# Mutating a minibinder against a DUF1904 domain-containing protein

The target was a DUF1904 domain-containing protein from Fusobacterium.

Target sequence: MPHLKVRGLEKKVLIEKSKEIIDGLTEIIQCDRTWFTIEHIDTEYIFDGKIQEGYSFIELYWFERGEEIKKRVAAFLTEKMKEMNGNKDACIIFFPLLGENYCDNGVFF

Starting binder sequence: SAAERDRRRARRTLRIVRRLILDYLRDDDDRLIDEALEVAREGRKTKDAQARGLFLDAAFALRRQRNAPPDAAIRRQYRRSLRVVAAAIARF

Modelled complex:
Amino acid sequence: MPHLKVRGLEKKVLIEKSKEIIDGLTEIIQCDRTWFTIEHIDTEYIFDGKIQEGYSFIELYWFERGEEIKKRVAAFLTEKMKEMNGNKDACIIFFPLLGENYCDNGVFF
Amino acid sequence: SAAERDRRRARRTLRIVRRLILDYLRDDDDRLIDEALEVAREGRKTKDAQARGLFLDAAFALRRQRNAPPDAAIRRQYRRSLRVVAAAIARF
């Protein structure tokens, strides 16, 4: 856990960048790098009756670290997403995990 | 301010969790994990988001270690995770 759900990026490009992403996030968040999971989600964007190209989305599920660290994570991930998508729009949505809502191997926090 | 006092209290509580983690890594006594989990559960009531995240990280690593299968590689990895948490607390 921290868990990244990644949409609007090509799988091959994400795989190539993934080590750099985890290294940078580990420096900012200061958790064990082996805790990260990255999920590539193959997504088609739909608008007004047709398939359209979308921009990149990352949903980050994490034990939060306050606003300062969140801003640093957002800046870092935005930079990496734009490198991967050809400098197109990038969006990051943060989902703070509550301990009581986190069941790990059958055990709640 | 009240927020500064809460953060200082959280820092002191985090240092206790770190001490218990390090003692566990030295002595291999599961009672130290149980104590650390109790301290972290109380400590995460802080309103300081950074400290709360560290308490949750500690709880995650401690529970993984407590319930680890007897596999040497897995237990070695979980002990390494505890060291990472302890280092992160020291930097807080």
């Amino acid at each position: 856990m921290p868990h990244l759900k990644v949409r609007g990026l090509e799988k091959k490009v994400l795989i190539e960048k993934s080590k750099e992403i985890i290294d940078g996030l580990t420096e900012i968040i200061q958790c064990d790098r082996t805790w990260f999971t990255i999920e590539h989600i193959d997504t088609e964007y739909i608008f007004d009756g047709k398939i359209q190209e979308g921009y990149s989305f990352i949903e980050l599920y994490w034990f939060e670290r306050g606003e300062e660290i969140k801003k640093r994570v957002a800046a870092f991930l935005t930079e990496k997403m734009k490198e991967m998508n050809g400098n197109k729009d990038a969006c990051i949505i943060f989902f703070p995990l509550l301990g009581e809502n986190y069941c790990d191997n059958g055990v709640f926090f | 301010s009240a927020a500064e006092r809460d953060r200082r209290r959280a820092r002191r509580t985090l240092r206790i969790v770190r001490r218990l983690i390090l003692d566990y890594l030295r002595d291999d006594d599961d009672r130290l994990i149980d104590e650390a989990l109790e301290v972290a559960r109380e400590g995460r009531k802080t309103k300081d988001a950074q400290a709360r995240g560290l308490f949750l990280d500690a709880a995650f690593a401690l529970r993984r270690q407590r319930n680890a299968p007897p596999d040497a590689a897995i237990r070695r990895q979980y002990r390494r995770s505890l060291r990472v948490v302890a280092a992160a607390i020291a930097r807080f």

All structures and binding effects described here were predicted by computation, and none was measured in an experiment.

## Trial 1: p.Ala59Gln and p.Phe60Tyr

Together, p.Ala59Gln and p.Phe60Tyr in binder helix 3 were predicted to be advantageous over the starting design. Binder Phe60 had rested against target Trp35, Tyr102, Asp104 and Phe109. Tyrosine kept the aromatic partners, left Asp104, reached target Met1 and Phe63, and hydrogen-bonded to the Met1 backbone. Binder position 59 touched target Phe109 both before and after.

Elsewhere, binder Arg63 gained hydrogen bonds to the target backbone at Asp104 and Val107, while binder Arg64 lost its salt bridge to Asp104 and binder Gln50 left target Ile69. A ring that adds a hydrogen bond while keeping its aromatic neighbours offered a plausible explanation, though neither mutation was tested alone. Both were carried into the working design.

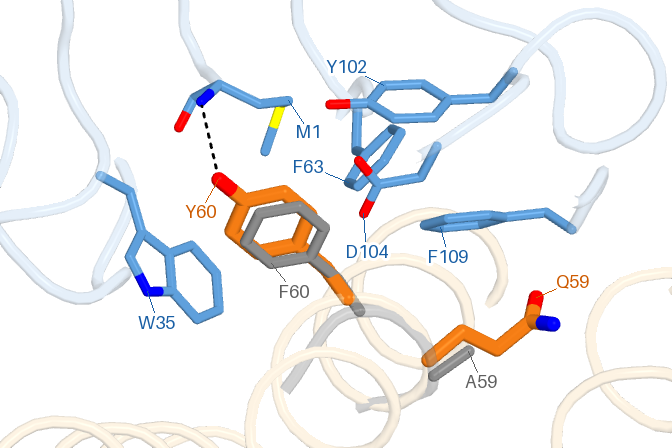
Binder p.Phe60Tyr and p.Ala59Gln, with old side chains gray, new ones orange, and target Met1, Trp35, Phe63, Tyr102, Asp104 and Phe109 blue. These views use one predicted model apiece and draw its polar contacts as dashes; the description keeps to bonds found in a majority of the models.

## Trial 2: p.Arg63His

The helix 3 mutation p.Arg63His was predicted to be tolerated, leaving the design about level. Arginine had hydrogen-bonded to the target backbone at Asp104, Val107 and Phe108. The shorter histidine lost those bonds but still lay against target Val107 and Phe109, which suggested that the bonds added little net benefit. The working design kept Arg63.

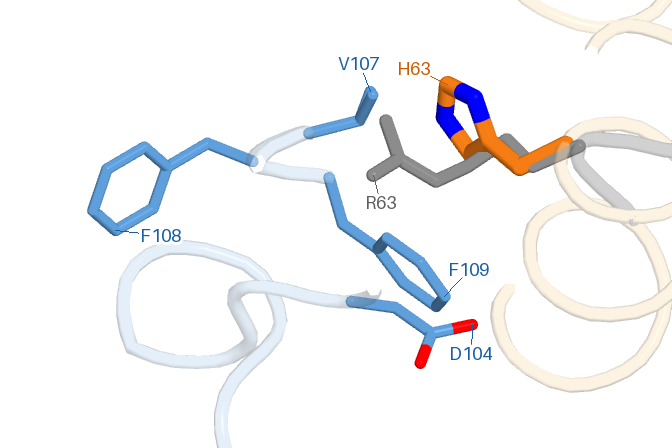
Binder p.Arg63His beside target Asp104, Val107, Phe108 and Phe109.

## Trial 3: p.Asp57Glu

Lengthening an acidic side chain in helix 3 with p.Asp57Glu was predicted to be severely damaging. Both residues touched target Trp35 and formed a salt bridge with target Arg65, so the contacts did not explain the result. Perhaps the extra methylene could reach the same partners only under strain. Binder Asp57 stayed.

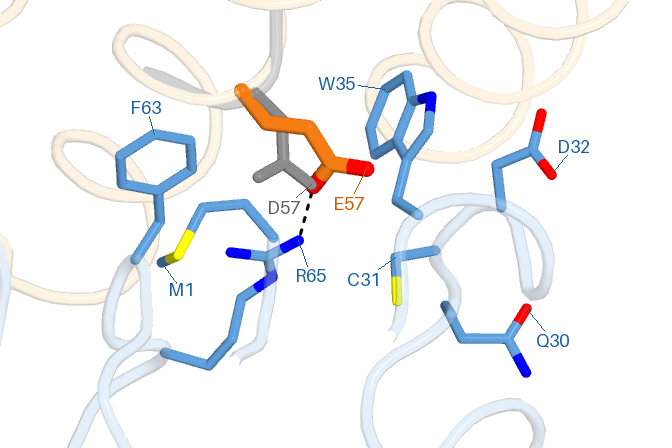
Binder p.Asp57Glu among target residues including Trp35, Phe63 and Arg65.

## Trial 4: p.Leu56Glu

For p.Leu56Glu, also in helix 3, the predicted effect was damaging. Leucine had sat against target Phe63. Glutamate kept that contact and added a hydrogen bond to the backbone of target Gly99, but binder Tyr60 lost target Phe63, and binder Arg63 lost its bond to target Asp104. Placing a carboxylate beside an aromatic ring probably cost more than the new bond returned. The mutation was dropped.

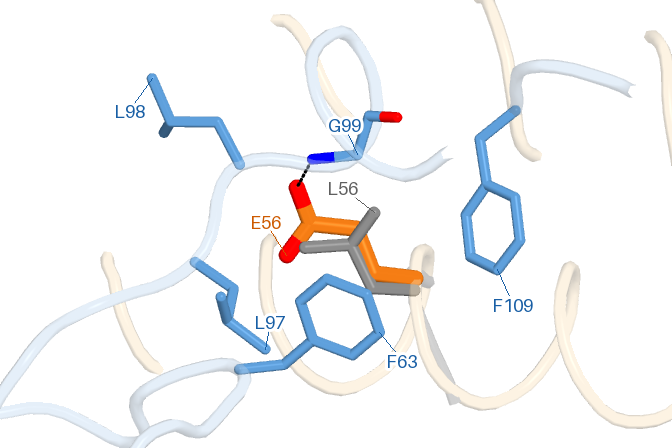
Binder p.Leu56Glu with target Phe63, Leu97, Leu98, Gly99 and Phe109.

## Trial 5: p.Val85Lys

In helix 4, p.Val85Lys was predicted to be strongly damaging. Valine had given target Trp35 a compact, nonpolar neighbour. Lysine still touched the ring and hydrogen-bonded to the backbone of target Gln30, but it brought a positive charge close to target Arg65. That repulsion may have outweighed both the new bond and a salt bridge gained between binder Arg80 and target Asp32. The working design retained Val85.

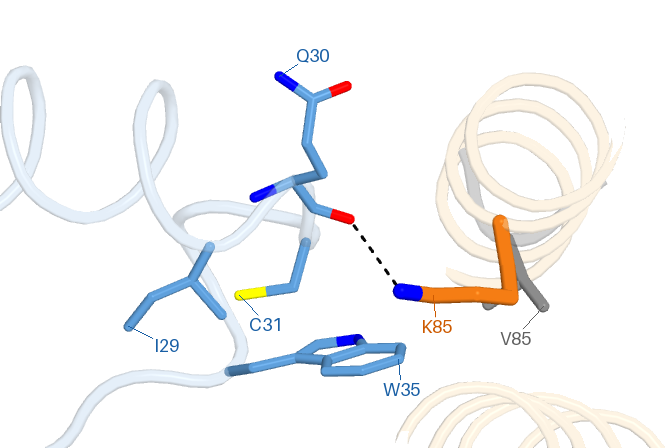
Binder p.Val85Lys near target Ile29, Gln30, Cys31 and Trp35.

## Trial 6: p.Ala61Leu

The mutation p.Ala61Leu in helix 3 was predicted to be highly damaging. Alanine and leucine each contacted target Trp35, but the surroundings rearranged. Among other shifts, binder Asp57 moved from target Trp35 to Met1, and binder Tyr60 lost target Phe63. The likely reading was that the space beside the tryptophan fitted a methyl group and little more, so added bulk disturbed the neighbours. Binder Ala61 remained.

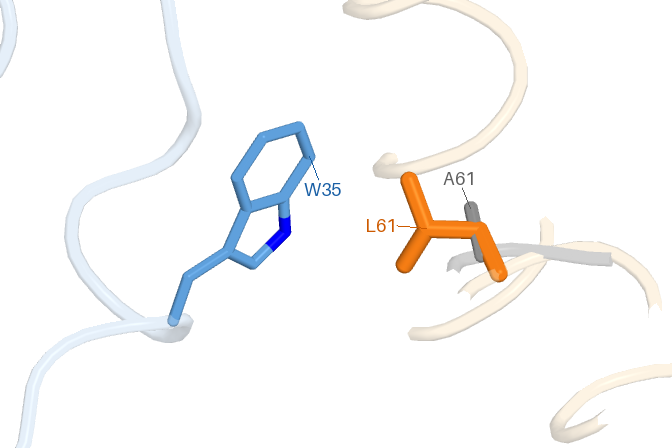
Binder p.Ala61Leu next to target Trp35.

## Trial 7: p.Val84Phe

Introducing a ring into helix 4 with p.Val84Phe was predicted to be damaging. Valine had lain against target Cys31 and Asp32, and phenylalanine extended that footprint to Gln30. Meanwhile, binder Ser81 lost its packing against target Asp32. A large hydrophobic ring may have been a poor match for this mostly polar loop, and it was not kept.

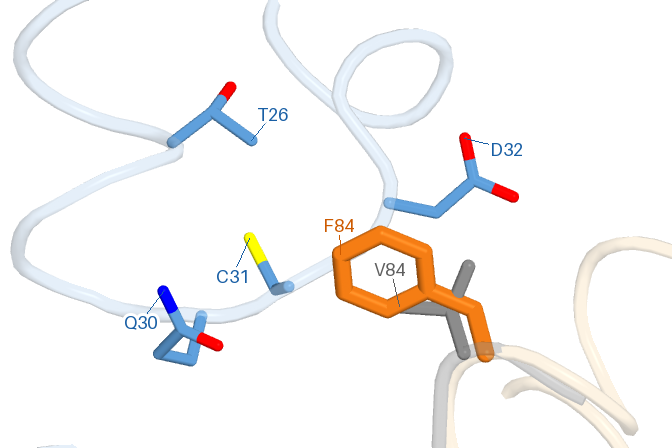
Binder p.Val84Phe with target Thr26, Gln30, Cys31 and Asp32.

## Trial 8: p.Asp57Glu and p.Ser81Arg

Combining p.Asp57Glu in helix 3 with p.Ser81Arg in helix 4 was predicted to be severely damaging. Binder Glu57 again kept the partners of the aspartate. Binder Ser81 had hydrogen-bonded to target Asp32 and Trp35, whereas arginine touched both but bonded to target Thr34 instead.

Since p.Asp57Glu alone had already caused a large predicted loss, the arginine could not be judged separately, beyond its failure to rescue the design. Neither mutation was carried forward.

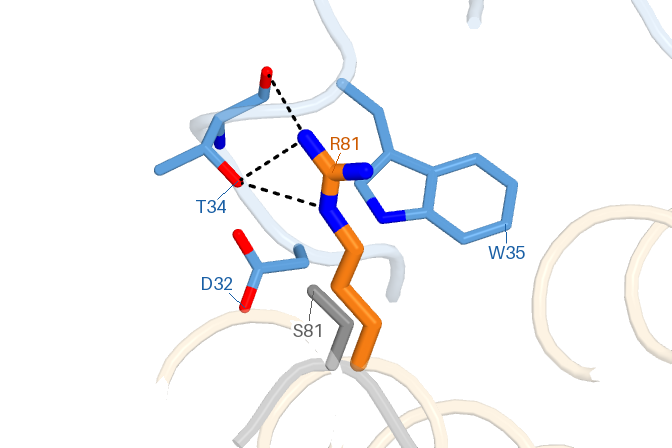
Binder p.Ser81Arg beside target Asp32, Thr34 and Trp35.

## Trial 9: p.Gln50Tyr

Early in helix 3, p.Gln50Tyr was predicted to be advantageous. In the working design, glutamine had touched only target Arg65, while tyrosine covered both Arg65 and Ile69. An aromatic ring can lie along an arginine and also offer nonpolar surface to an isoleucine, which probably accounted for the gain. Tyr50 joined Gln59 and Tyr60 in the working design.

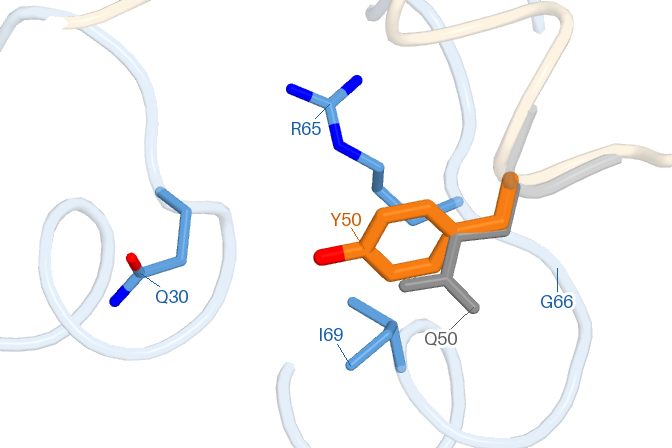
Binder p.Gln50Tyr with target Gln30, Arg65, Gly66 and Ile69.

## Trial 10: p.Arg41Phe and p.Gln59Lys

The pairing of p.Arg41Phe in helix 2 and p.Gln59Lys in helix 3 was predicted to be damaging. Binder Arg41 had only grazed target Phe109, and phenylalanine found no lasting partner. Binder Gln59 had rested on that same target ring, which lysine merely brushed.

Binder Arg44 also lost its hold on target Gly99 and the Phe109 backbone, and binder Ala49 left target Glu64. A looser fit around the target's C-terminus may have been responsible, but the blame could not be divided. Both mutations were discarded.

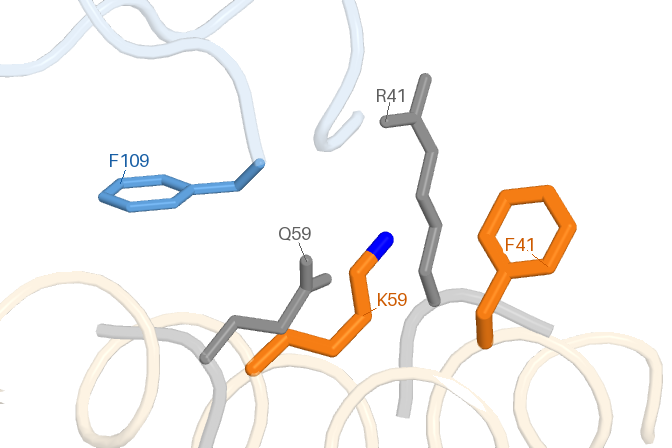
Binder p.Gln59Lys and p.Arg41Phe around target Phe109.

## Trial 11: p.Arg44Pro and p.Ala61Trp

Made together, p.Arg44Pro in helix 2 and p.Ala61Trp in helix 3 were predicted to be strongly damaging. Proline gave up the arginine's contacts with target Gly99 and Phe109, including a hydrogen bond to the Phe109 backbone. Binder Trp61 touched target Met1 and Trp35, while binder Tyr60 lost its bond to the former and its contact with the latter.

Crowding at binder position 61 would fit the earlier leucine result, though proline could also have disturbed its helix. The working design was unchanged.

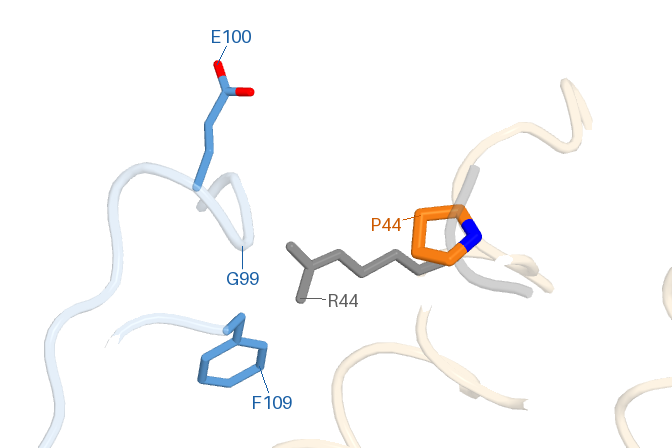
Binder p.Arg44Pro near target Gly99, Glu100 and Phe109.

## Trial 12: p.Arg91Thr

Near the end of helix 4, p.Arg91Thr was predicted to be tolerated, with no clear gain or loss. Arginine had hydrogen-bonded to target Gln30, and threonine made no stable contact with the target. Water competes well for exposed polar groups, which may be why the bond seemed dispensable. The working design kept Arg91.

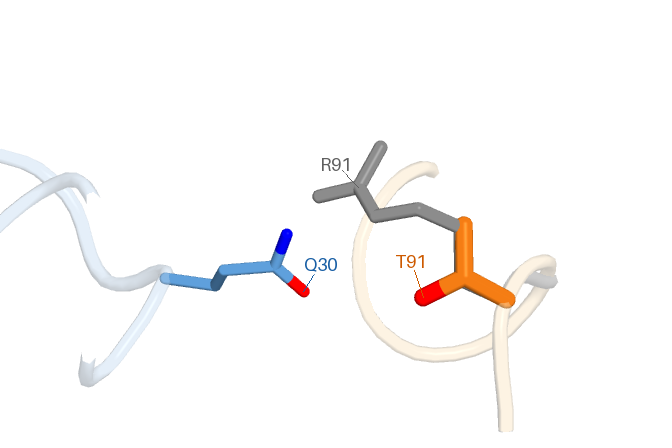
Binder p.Arg91Thr with target Gln30.

## Trial 13: p.Arg44Ala

Trimming a helix 2 side chain with p.Arg44Ala was predicted to be tolerated and essentially neutral. Alanine lost the contacts with target Gly99 and Phe109. Binder Tyr60 also lost its bond to target Met1 and its contact with Phe63, while at target Asp104 a salt bridge from binder Arg64 replaced the bond from binder Arg63.

The arginine at position 44 thus appeared optional, so the loss in trial 11 more likely came from proline itself, the tryptophan, or both. With no gain from alanine, binder Arg44 stayed.

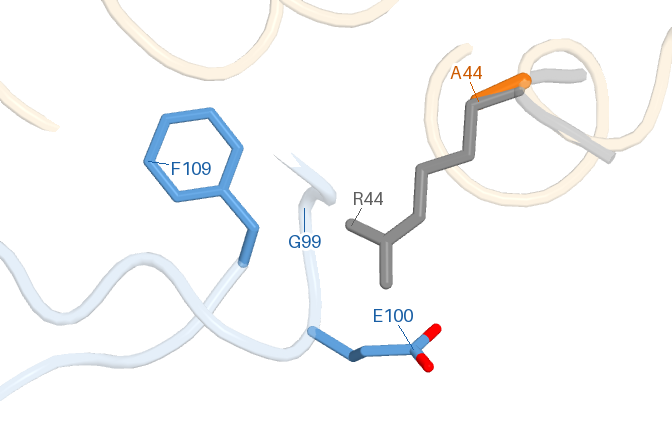
Binder p.Arg44Ala beside target Gly99, Glu100 and Phe109.

## Trial 14: p.Tyr50Gln and p.Leu56Phe

The predicted effect of p.Tyr50Gln with p.Leu56Phe, both in helix 3, was damaging. The restored glutamine touched target Ile69 but not Arg65. Phenylalanine kept the leucine's contact with target Phe63 and added Gly99 and Phe109, yet binder Ala49 and Arg52 both lost target Glu64.

Undoing the gain from trial 9 could have explained the decline by itself, so the value of binder Phe56 remained uncertain. Neither mutation was adopted.

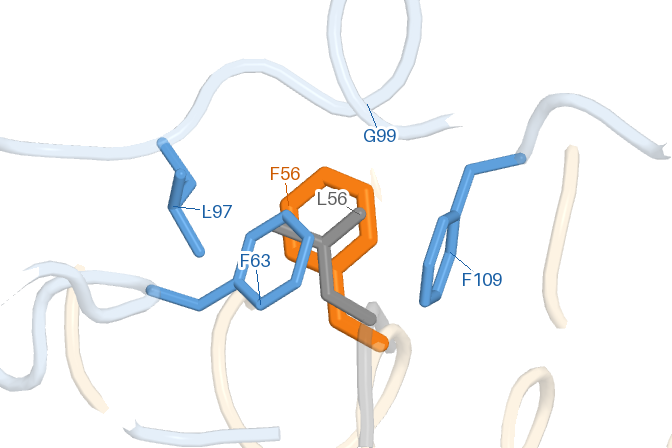
Binder p.Leu56Phe among target Phe63, Leu97, Gly99 and Phe109.

## Trial 15: p.Tyr50Phe and p.Tyr60Phe

Removing hydroxyls from helix 3 through p.Tyr50Phe and p.Tyr60Phe was predicted to be damaging. Binder Phe50 still covered target Arg65 and Ile69. Binder Phe60 lost the hydrogen bond to the backbone of target Met1 and the contact with target Phe63.

These changes pointed toward position 60, but only tentatively, because the mutations came together and the same contacts had vanished without penalty in trial 13. Both tyrosines were retained.

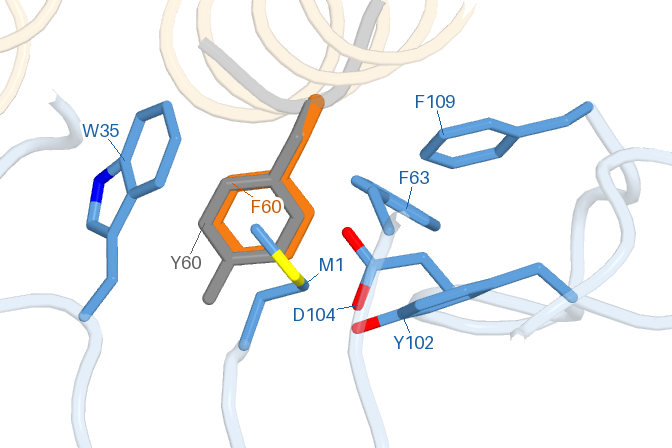
Binder p.Tyr60Phe with target Met1, Trp35, Phe63, Tyr102, Asp104 and Phe109.

## Trial 16: p.Ala49Lys

In helix 3, p.Ala49Lys was predicted to be tolerated, making little difference. Lysine preserved the alanine's contact with target Glu64, reached Gly66 and formed a salt bridge with target Glu67. The cost of ordering a flexible, well-hydrated side chain may have cancelled that attraction. Binder Ala49 was kept.

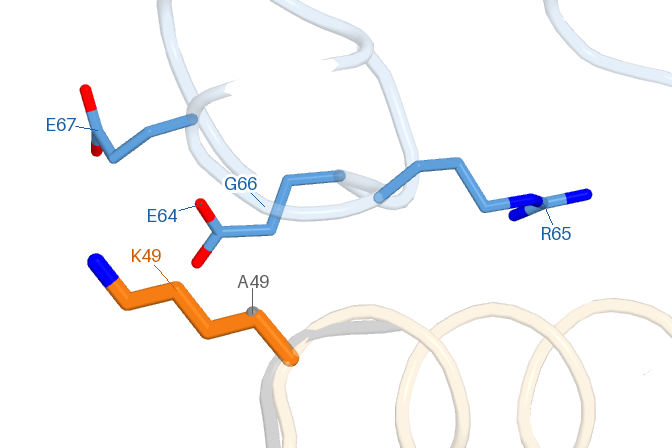
Binder p.Ala49Lys alongside target Glu64, Arg65, Gly66 and Glu67.

## The final design: p.Gln50Tyr, p.Ala59Gln and p.Phe60Tyr

The best design overall was the working design from trial 9. Its mutations were together predicted to be strongly advantageous over the start, and its interface was modelled with confidence.

Final binder sequence: SAAERDRRRARRTLRIVRRLILDYLRDDDDRLIDEALEVAREGRKTKDAYARGLFLDAQYALRRQRNAPPDAAIRRQYRRSLRVVAAAIARF

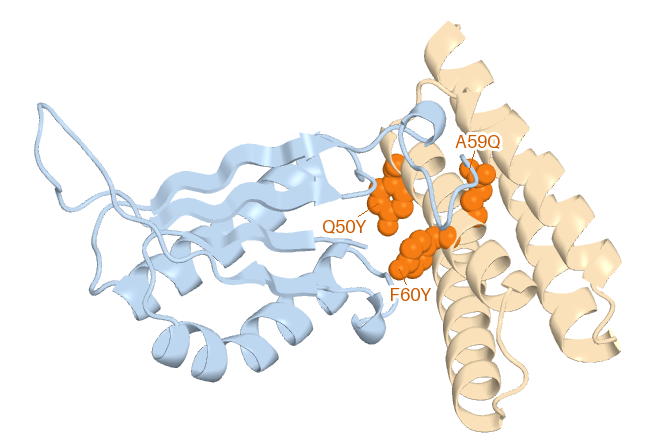
The whole final complex, with the target pale blue, the binder pale orange, and the side chains from p.Gln50Tyr, p.Ala59Gln and p.Phe60Tyr as orange spheres.

## What this target wanted from a binder

The predictions favored an interface carried by binder helices 3 and 4, with tyrosines at positions 50 and 60. Binder Tyr50, over target Arg65 and Ile69, gave the only gain traced to a single mutation. Binder Tyr60 sat among target Met1, Trp35, Phe63, Tyr102 and Phe109, and its benefit was seen together with binder Gln59.

Around target Trp35 and the nearby loop, the predictions favored compact binder side chains: a short acid at 57 to pair with target Arg65, alanine at 61, and valine at 84 and 85. Binder Ser81 supplied hydrogen bonds there, although its importance was never isolated. At binder position 56, nonpolar leucine suited target Phe63 better than glutamate did.

The changes to avoid, by these predictions, were a longer acid at binder position 57, bulk at 61 or 84, negative charge at 56, and positive charge at 85. Binder positions 44, 49, 63 and 91 each accepted a substitution, though proline at 44 remained suspect. Preserving the close fit around target Trp35 appeared to matter more than adding polar contacts at the margins.